The surface that this binder covers is part strand and part helix: a water-shunning patch bordered by charged side chains. It belongs to a DUF6516 family protein from Halococcus, and the chain shown may be one domain of it. The binder is a small helical protein of 84 residues. Structures and binding effects alike are computed here, not measured, so whether any of these designs really binds is unknown.

Target sequence: MPDGESNIDTVLDETRKEDNRIIHRKVILVPESSEYPDGVKYTFHYGTLDDETLLRYDNSHGWHERHVGDSVEEIEYPGIAELYEQFVNEIEGM

Starting binder sequence: NKKEKKRKYSEEIREKLLNRLIKLFKEEGAYDEKLINEIIKILSQEEFAFSDIARLVLKYIKDKEVIKKADDLIFRIQIEALEQ

Predicted starting complex, target first:
């Protein structure tokens, strides 16, 4: 297997505060595997300063998840660009 | 530490980013010649990180809506570059 360090590449890992909210965006290129068949690991998180999740998209468990508060559902992955646009549009309505 | 790697991006990506940022800033009444000159300086390097351009926007632009639009634009072009 190739060296994981040479095949893991951070594209974005930024956190911003906006009013009383935290927005975290993380995208890492990873080797394609059964856990990451799309070759990407991501987190798009919108939450409170007290670490409550209002909306989060991530795939850290081997499938694509959408979190709203305590609710979690598996989603179809539309691609990273479309998912980010969806995330941005949704947090604007909150 | 949240450090993006510098990479060598195509001329197409560089030109698209610059042109779209100029267009955005002009449409929003936020065009700043010093900001654009610094962006051009980064884009002229053999390798650069998109996060360095995003930091320049934060340094010069104070309108939160413009900052969000620029940040979204930069990230979308960054993703486009990876799909090539």
């Amino acid at each position: 297997m190739p060296d994981g360090e040479s095949n893991i590449d951070t594209v974005l890992d930024e956190t911003r505060k906006e009013d009383n909210r935290i927005i975290h965006r993380k995208v890492i290129l990873v080797p394609e595997s059964s856990e990451y068949p799309d070759g990407v690991k991501y987190t798009f998180h919108y939450g409170t300063l007290d670490d409550e999740t209002l909306l989060r998209y991530d795939n850290s468990h081997g499938w694509h998840e959408r979190h709203v508060g305590d609710s979690v559902e598996e989603i179809e992955y539309p691609g990273i660009a479309e998912l980010y646009e969806q995330f941005v549009n949704e947090i604007e309505g909150m | 530490n949240k450090k993006e790697k510098k990479r060598k991006y195509s001329e197409e990506i560089r030109e698209k980013l610059l042109n779209r940022l100029i267009k955005l800033f002009k449409e929003e009444g936020a065009y700043d010649e010093k900001l654009i000159n610094e962006i051009i300086k980064i884009l002229s390097q053999e390798e650069f990180a998109f996060s360095d351009i995003a930091r320049l926007v934060l340094k010069y632009i104070k309108d939160k809506e413009v900052i969000k639009k620029a940040d979204d634009l930069i990230f979308r072009i960054q993703i486009e570059a990876l799909e090539q």

On the target, strand residues Val11, Leu12, Val27, Leu29 and Phe44 form the greasy floor, and helix residues Ile80, Ala81 and Tyr84 stand beside it. Glu14, Glu18, Arg16 and Arg25 supply charge. The binder answers mostly with its fourth helix. There Phe75 rests on target Leu12, Val27, Phe44 and Tyr84, while Ile79 and Leu82 cover further nonpolar surface. Asp71 pairs with target Arg16 and Arg25, Lys68 with Glu18, and Arg76 with Glu85. From a binder loop, Arg7 reaches target Asp9. This starting design is the first template, and each step below edits the template of the moment.

The first step combines Glu4Leu, in a loop, with Lys68Tyr, on helix 4. Glu4 only grazes target Thr10 and Val11; Lys68 lies on target Glu18 and forms a salt bridge with it. Against the template, the pair is predicted to be equivalent, and the template stays. Leu4 now rests on Val11, and Tyr68 still covers Glu18 but without the salt bridge. A nonpolar gain may offset a lost charge pair, though the two effects cannot be separated here.

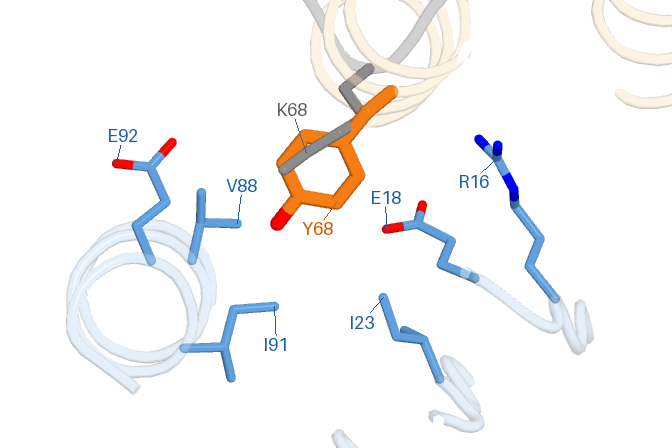
Lys68Tyr beside target Glu18 and Arg16, with the old side chain in gray, the new one in orange and the target's residues in blue. In every panel, a dashed line is a polar contact in that particular model; the text counts only contacts that most of the models share.

The second step joins Arg7Ile, in the loop, to Ile79Tyr, on helix 4. Arg7 holds its salt bridge with target Asp9, and Ile79 sits against target Ile80 and Ala81. Next to the template, the double variant is predicted to bind the target worse, and it is dropped. The model offers no trustworthy placement for either new side chain. Isoleucine cannot replace arginine's charge, and tyrosine is much bulkier than isoleucine; either could be the cause.

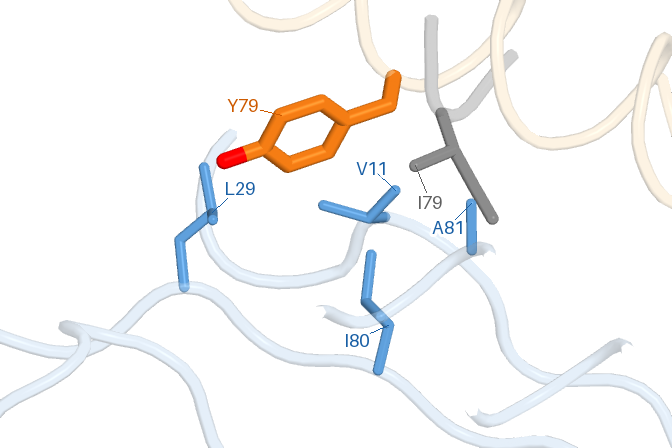
Ile79Tyr near target Val11, Leu29, Ile80 and Ala81.

The third step is Asp71Phe. Asp71, on helix 4, forms salt bridges with target Arg16 and Arg25, although it also lies near the like-charged Glu14. What happens to predicted binding with Asp71Phe is that it goes down, so the template is kept. The variant's complex is not modelled with confidence. The likely loss is the negative charge that answers two arginines.

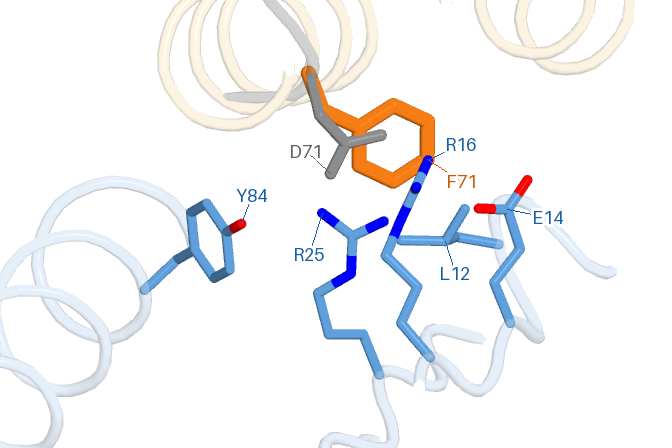
Asp71Phe, laid onto the template's pose, near target Glu14, Arg16 and Arg25.

The fourth step is Ile79Ala, which trims the helix 4 side chain resting on target Ile80 and Ala81. The annotation for the binder would read: Ile79Ala is predicted to make it bind the target no differently. The template remains. Ala79 still touches both residues. Elsewhere, binder Lys2 meets Thr10, and Glu83 meets Gly79 and hydrogen-bonds to the backbone of Ile80, while Gln78 loses its hydrogen bond to the backbone of Val11. These gains may make up for the smaller side chain.

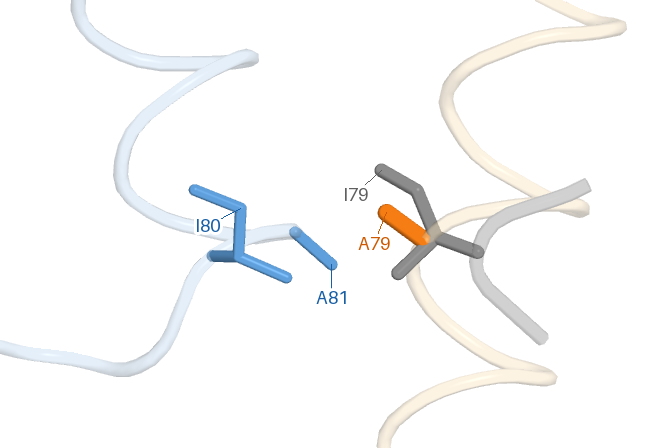
Ile79Ala against target Ile80 and Ala81.

The fifth step is Glu11Met, on helix 1 of the binder, where the glutamate has no steady contact with the target. Against the template, Glu11Met is predicted to be better, and it becomes the new template. Met11 does not touch the target either. On helix 4, Gln78 moves from Val11 to Leu12, and Leu82 gains Leu12 and Val27; the Arg7 salt bridge with Asp9 disappears. The effect must be indirect, and the contacts do not show how it arises.

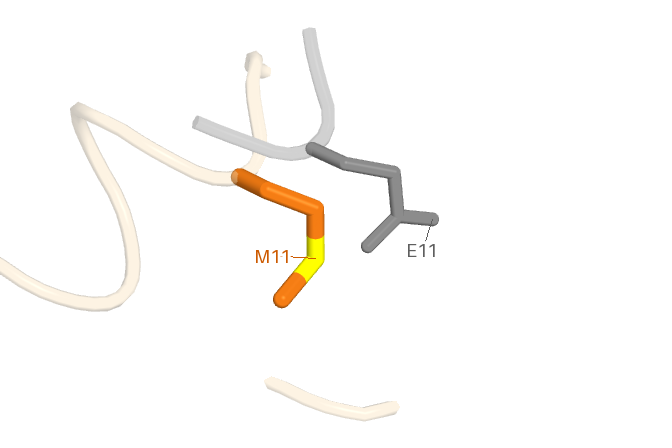
Glu11Met on helix 1 of the binder, with no target residue close enough to be drawn.

The sixth step is Asp72Ser. In the template, Asp72 hydrogen-bonds to target Tyr84 and lies against Val88. Next to the template, the Asp72Ser variant is predicted to bind the target far worse, and it is set aside. No reliable arrangement emerges for Ser72. Serine is polar too, but shorter, so it may fail to span the gap to Tyr84 and Val88.

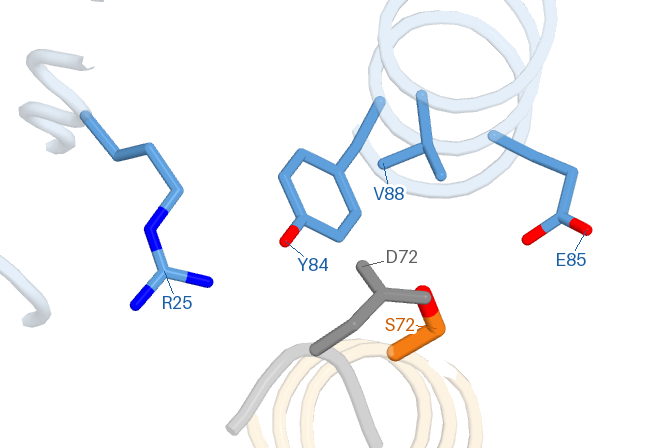
Asp72Ser near target Tyr84 and Val88.

The seventh step is Gln78Leu, at a helix 4 position that rests on target Leu12. What happens to predicted binding with Gln78Leu is that it drops sharply, and the template stands. The new complex is left uncertain. Leucine should suit a leucine neighbor, so the contact alone does not explain the loss; the missing polar group may matter.

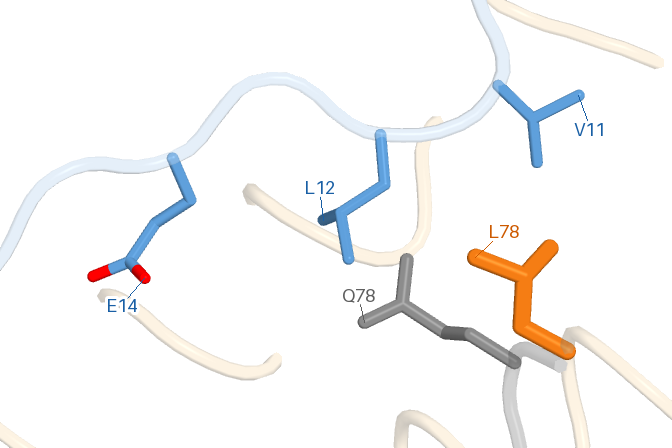
Gln78Leu near target Val11, Leu12 and Glu14.

The eighth step is Phe75Asp. Phe75 is central to helix 4's contact, touching target Leu12, Glu14, Arg25, Phe44 and Tyr84. The annotation here: Phe75Asp is predicted to make the binder bind the target much worse. The edit is not kept, and its modelled complex is unconvincing. A charged side chain is probably a poor substitute on such a nonpolar, aromatic patch.

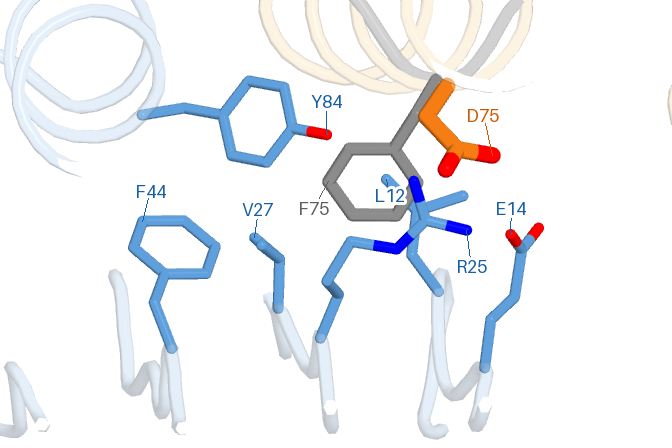
Phe75Asp, laid onto the template's pose, among target Leu12, Val27, Phe44 and Tyr84.

The ninth step pairs Leu82Ile with Glu83Arg, both on helix 4. Leu82 covers target Leu12, Val27 and Leu29; Glu83 makes only slight contact with Ile80 and Ala81. Against the template, the pair is predicted to be far worse, and it is rejected. Ile82 reaches Val11 and Leu29 but not Leu12 or Val27. Arg83 rests on Ile80 and forms a salt bridge with target Glu82, while binder Arg76 gains one with Glu85. The reduced nonpolar contact at position 82 may outweigh the new charge pairs, but the edits are not tested apart.

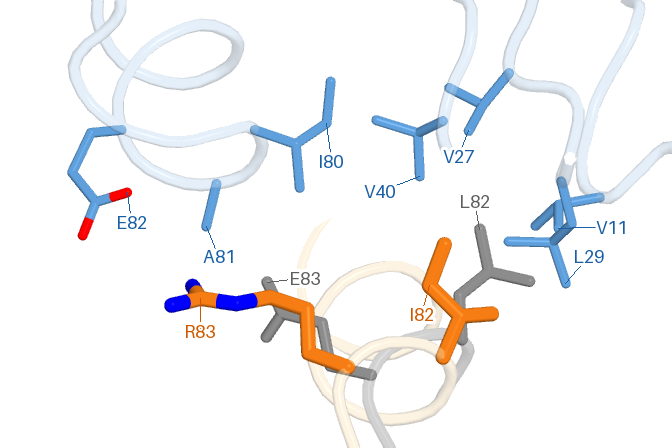
Leu82Ile and Glu83Arg near target Val11, Leu29, Ile80 and Glu82.

The tenth step couples Arg76Ala with Gln78Thr. Arg76 lies on target Tyr84, and Gln78 on Leu12. Next to the template, this variant is predicted to bind the target far worse, and the template is retained. Neither new side chain settles into a dependable position. Both replacements are smaller and may leave surface uncovered, with no way to divide the blame.

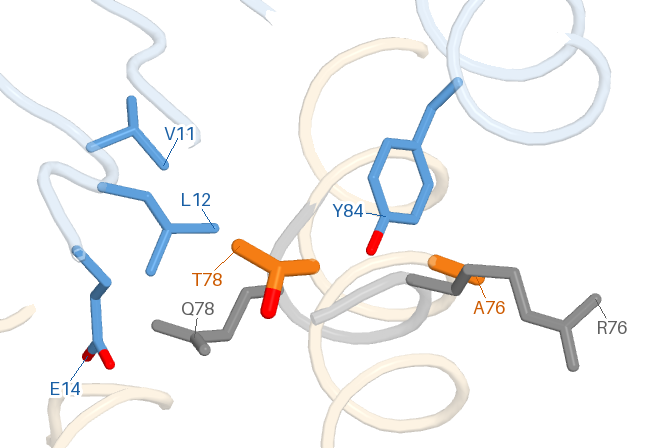
Arg76Ala and Gln78Thr near target Leu12 and Tyr84.

The eleventh step is Phe75Ala, at the same central position, where Phe75 still touches Leu12, Glu14, Arg25, Phe44 and Tyr84 of the target. What happens to predicted binding with Phe75Ala is that it falls steeply, so the edit goes no further. Confidence in the modelled complex is lost. Alanine is nonpolar but small, which suggests that the position needs bulk as well as greasiness.

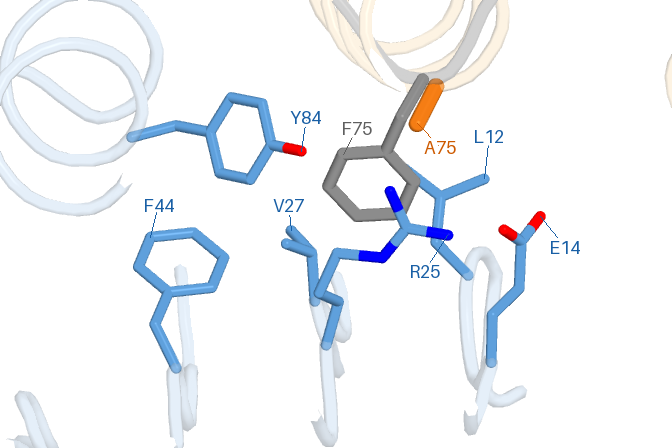
Phe75Ala, laid onto the template's pose, among target Leu12, Phe44 and Tyr84.

The twelfth step is Ile79Ala again, now with Met11 present. Ile79 here touches target Ala81 and Tyr84. The annotation: Ile79Ala is predicted to make the binder bind the target far worse, and the template is unchanged. Ala79 meets Ile80 and Ala81 but not Tyr84. Arg7 regains Asp9, Gln78 shifts from Leu12 to Val11, Glu83 touches Gly79, and Leu82 loses Leu12 and Val27. The small side chain probably fills too little space in this setting, though it was tolerated in the starting design.

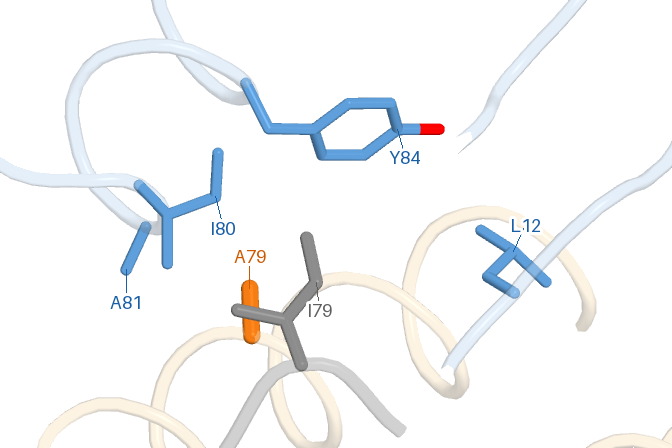
Ile79Ala near target Ile80, Ala81 and Tyr84.

The thirteenth step is Lys68Tyr by itself. Lys68 covers target Glu18 and forms a salt bridge with it. Against the template, Lys68Tyr is predicted to be worse, and lysine stays. Tyr68 lies on Arg16 and Glu18, while Asp72 loses Val88 and Leu82 loses Val27. Tyrosine offers contact but no positive charge for the glutamate, which is a plausible cost.

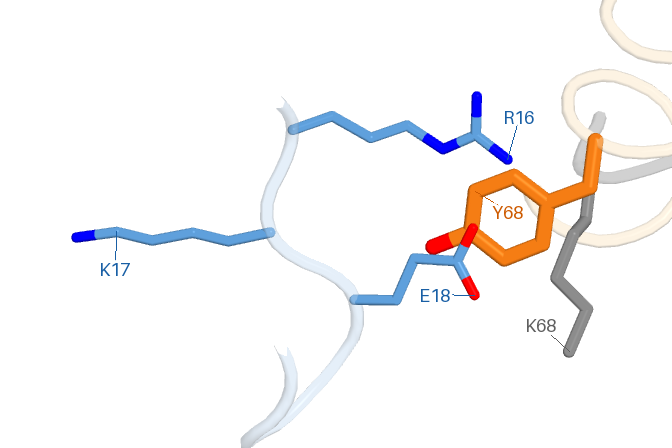
Lys68Tyr near target Arg16, Lys17 and Glu18.

The fourteenth step is Ile79Val, a modest trim of the side chain that touches target Ala81 and Tyr84. Next to the template, the Ile79Val variant is predicted to bind the target far worse, and it is discarded. The model cannot place Val79 with assurance. Valine is slightly smaller, and the lost reach may matter, although so large an effect is not explained by the contacts.

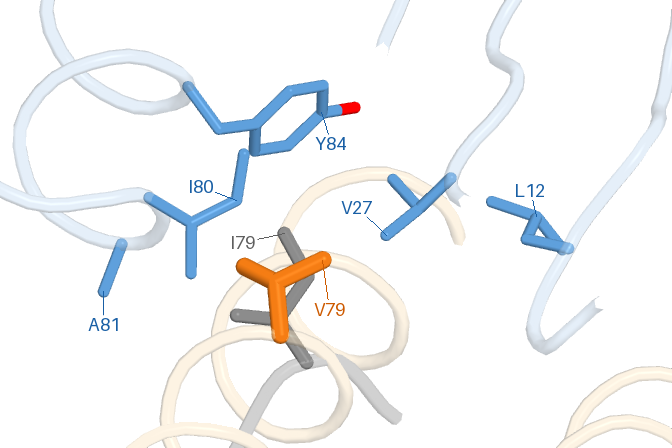
Ile79Val near target Ile80, Ala81 and Tyr84.

The fifteenth step is Asp71Met. Asp71 forms salt bridges with target Arg16 and Arg25, near Glu14. What happens to predicted binding with Asp71Met is that it goes down by a wide margin; aspartate remains. The resulting complex is poorly defined. Like phenylalanine before it, methionine has no charge to offer the arginines.

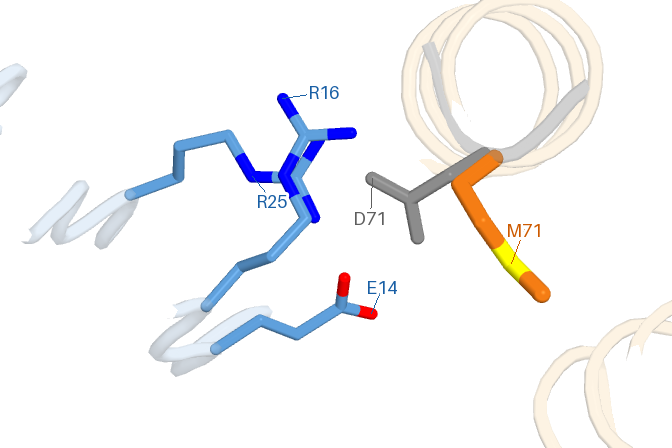
Asp71Met, laid onto the template's pose, near target Glu14, Arg16 and Arg25.

The sixteenth step brings together Asp71Trp and Ile79Leu. Asp71 holds the same two arginines, and Ile79 touches target Ala81 and Tyr84. The annotation: the pair is predicted to make the binder bind the target far worse, and neither edit is carried forward. Neither side chain is confidently positioned. Loss of the charge at position 71 is a likely contributor, but this step cannot judge Leu79.

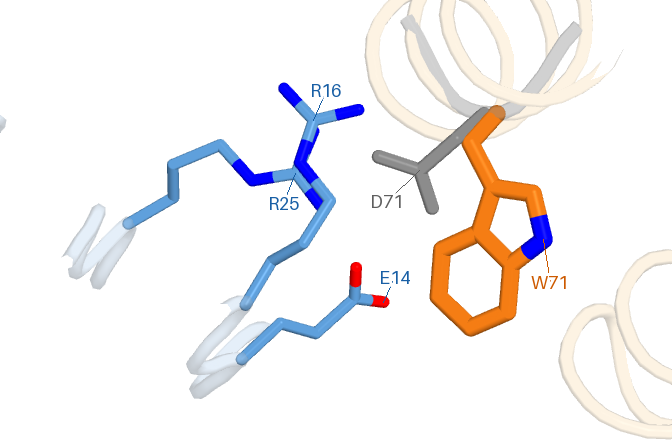
Asp71Trp, laid onto the template's pose, near target Glu14, Arg16 and Arg25.

The seventeenth step is Ile79Leu alone, replacing the side chain on target Ala81 and Tyr84. Against the template, Ile79Leu is predicted to be far better, and it becomes the new template. Leu79 touches Val27, Ile80, Ala81 and Tyr84. Lys5 gains Asp9 and Glu83 hydrogen-bonds to the backbone of Ile80, while Arg76 loses Tyr84 and Leu82 loses Leu12 and Val27. Leucine matches isoleucine in size but branches differently, which may let it cover more of the nonpolar surface.

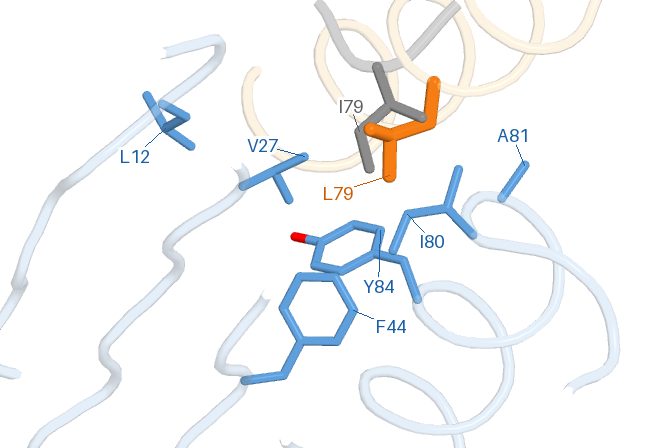
Ile79Leu among target Val27, Ile80, Ala81 and Tyr84.

The eighteenth step combines Asp72Asn with Arg76Leu. Asp72 forms salt bridges with target Arg16 and Arg25, hydrogen-bonds to Tyr84 and rests on Val88; Arg76 only skims Ala81, Tyr84 and Glu85. Next to the template, the double variant is predicted to bind the target better, and it is carried forward. Asn72 keeps Tyr84 and Val88 but gives up the salt bridges. Leu76 sits firmly on Ala81, Tyr84 and Glu85, Glu80 gains Ala81, and Lys5 loses Asp9. Greater nonpolar contact from Leu76 may help, but the two edits are not separated.

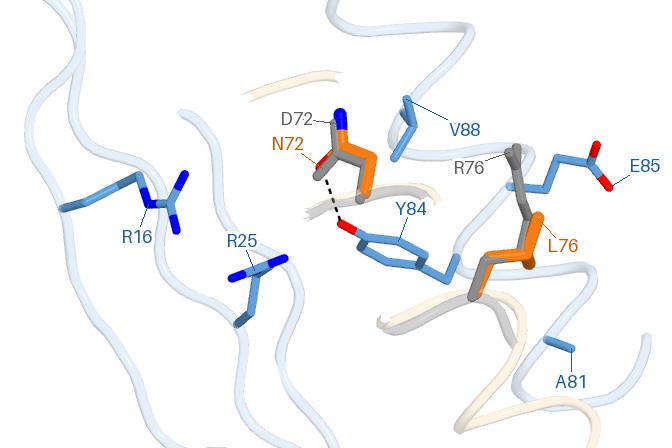
Asp72Asn and Arg76Leu near target Arg16, Arg25, Ala81, Tyr84 and Val88.

That last template is the best design overall, predicted to bind far better than the start. It carries Met11, Asn72, Leu76 and Leu79, and its modelled interface is confident.

Final binder sequence: NKKEKKRKYSMEIREKLLNRLIKLFKEEGAYDEKLINEIIKILSQEEFAFSDIARLVLKYIKDKEVIKKADNLIFLIQLEALEQ

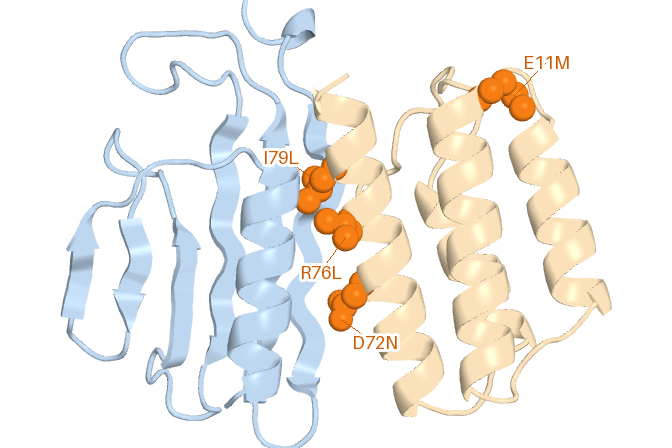
The whole final complex, with the target in pale blue, the binder in pale orange and the side chains that differ from the start as orange spheres.

What this target wants, as far as the predictions go, is a helix that is greasy in the middle and charged at the right points. Position 75 favors a large aromatic side chain: phenylalanine spans Leu12, Val27 and Tyr84, and neither aspartate nor alanine replaces it. Position 79 favors leucine against Ile80, Ala81 and Tyr84; valine does poorly, and alanine is tolerated only in the starting design. Leucine at 82 suits Val11 and Leu29, though its one replacement was tested alongside another edit.

Position 71 calls for a negative charge facing Arg16 and Arg25; phenylalanine, methionine and, in a joint test, tryptophan all fare badly. Lysine at 68 suits Glu18, since tyrosine alone is worse, though it passed without penalty beside Leu4. Position 72 favors a polar side chain long enough for Tyr84: asparagine is acceptable within a successful pair, serine is not. Glutamine is the safer choice at 78. Leucine at 76 looks promising but is unproven alone, as is the need for Arg7 opposite Asp9. Met11 is a reminder that a residue far from the target can also matter. Above all, the predictions advise against uncharged side chains opposite the arginine pair and against small or charged ones at the greasy center.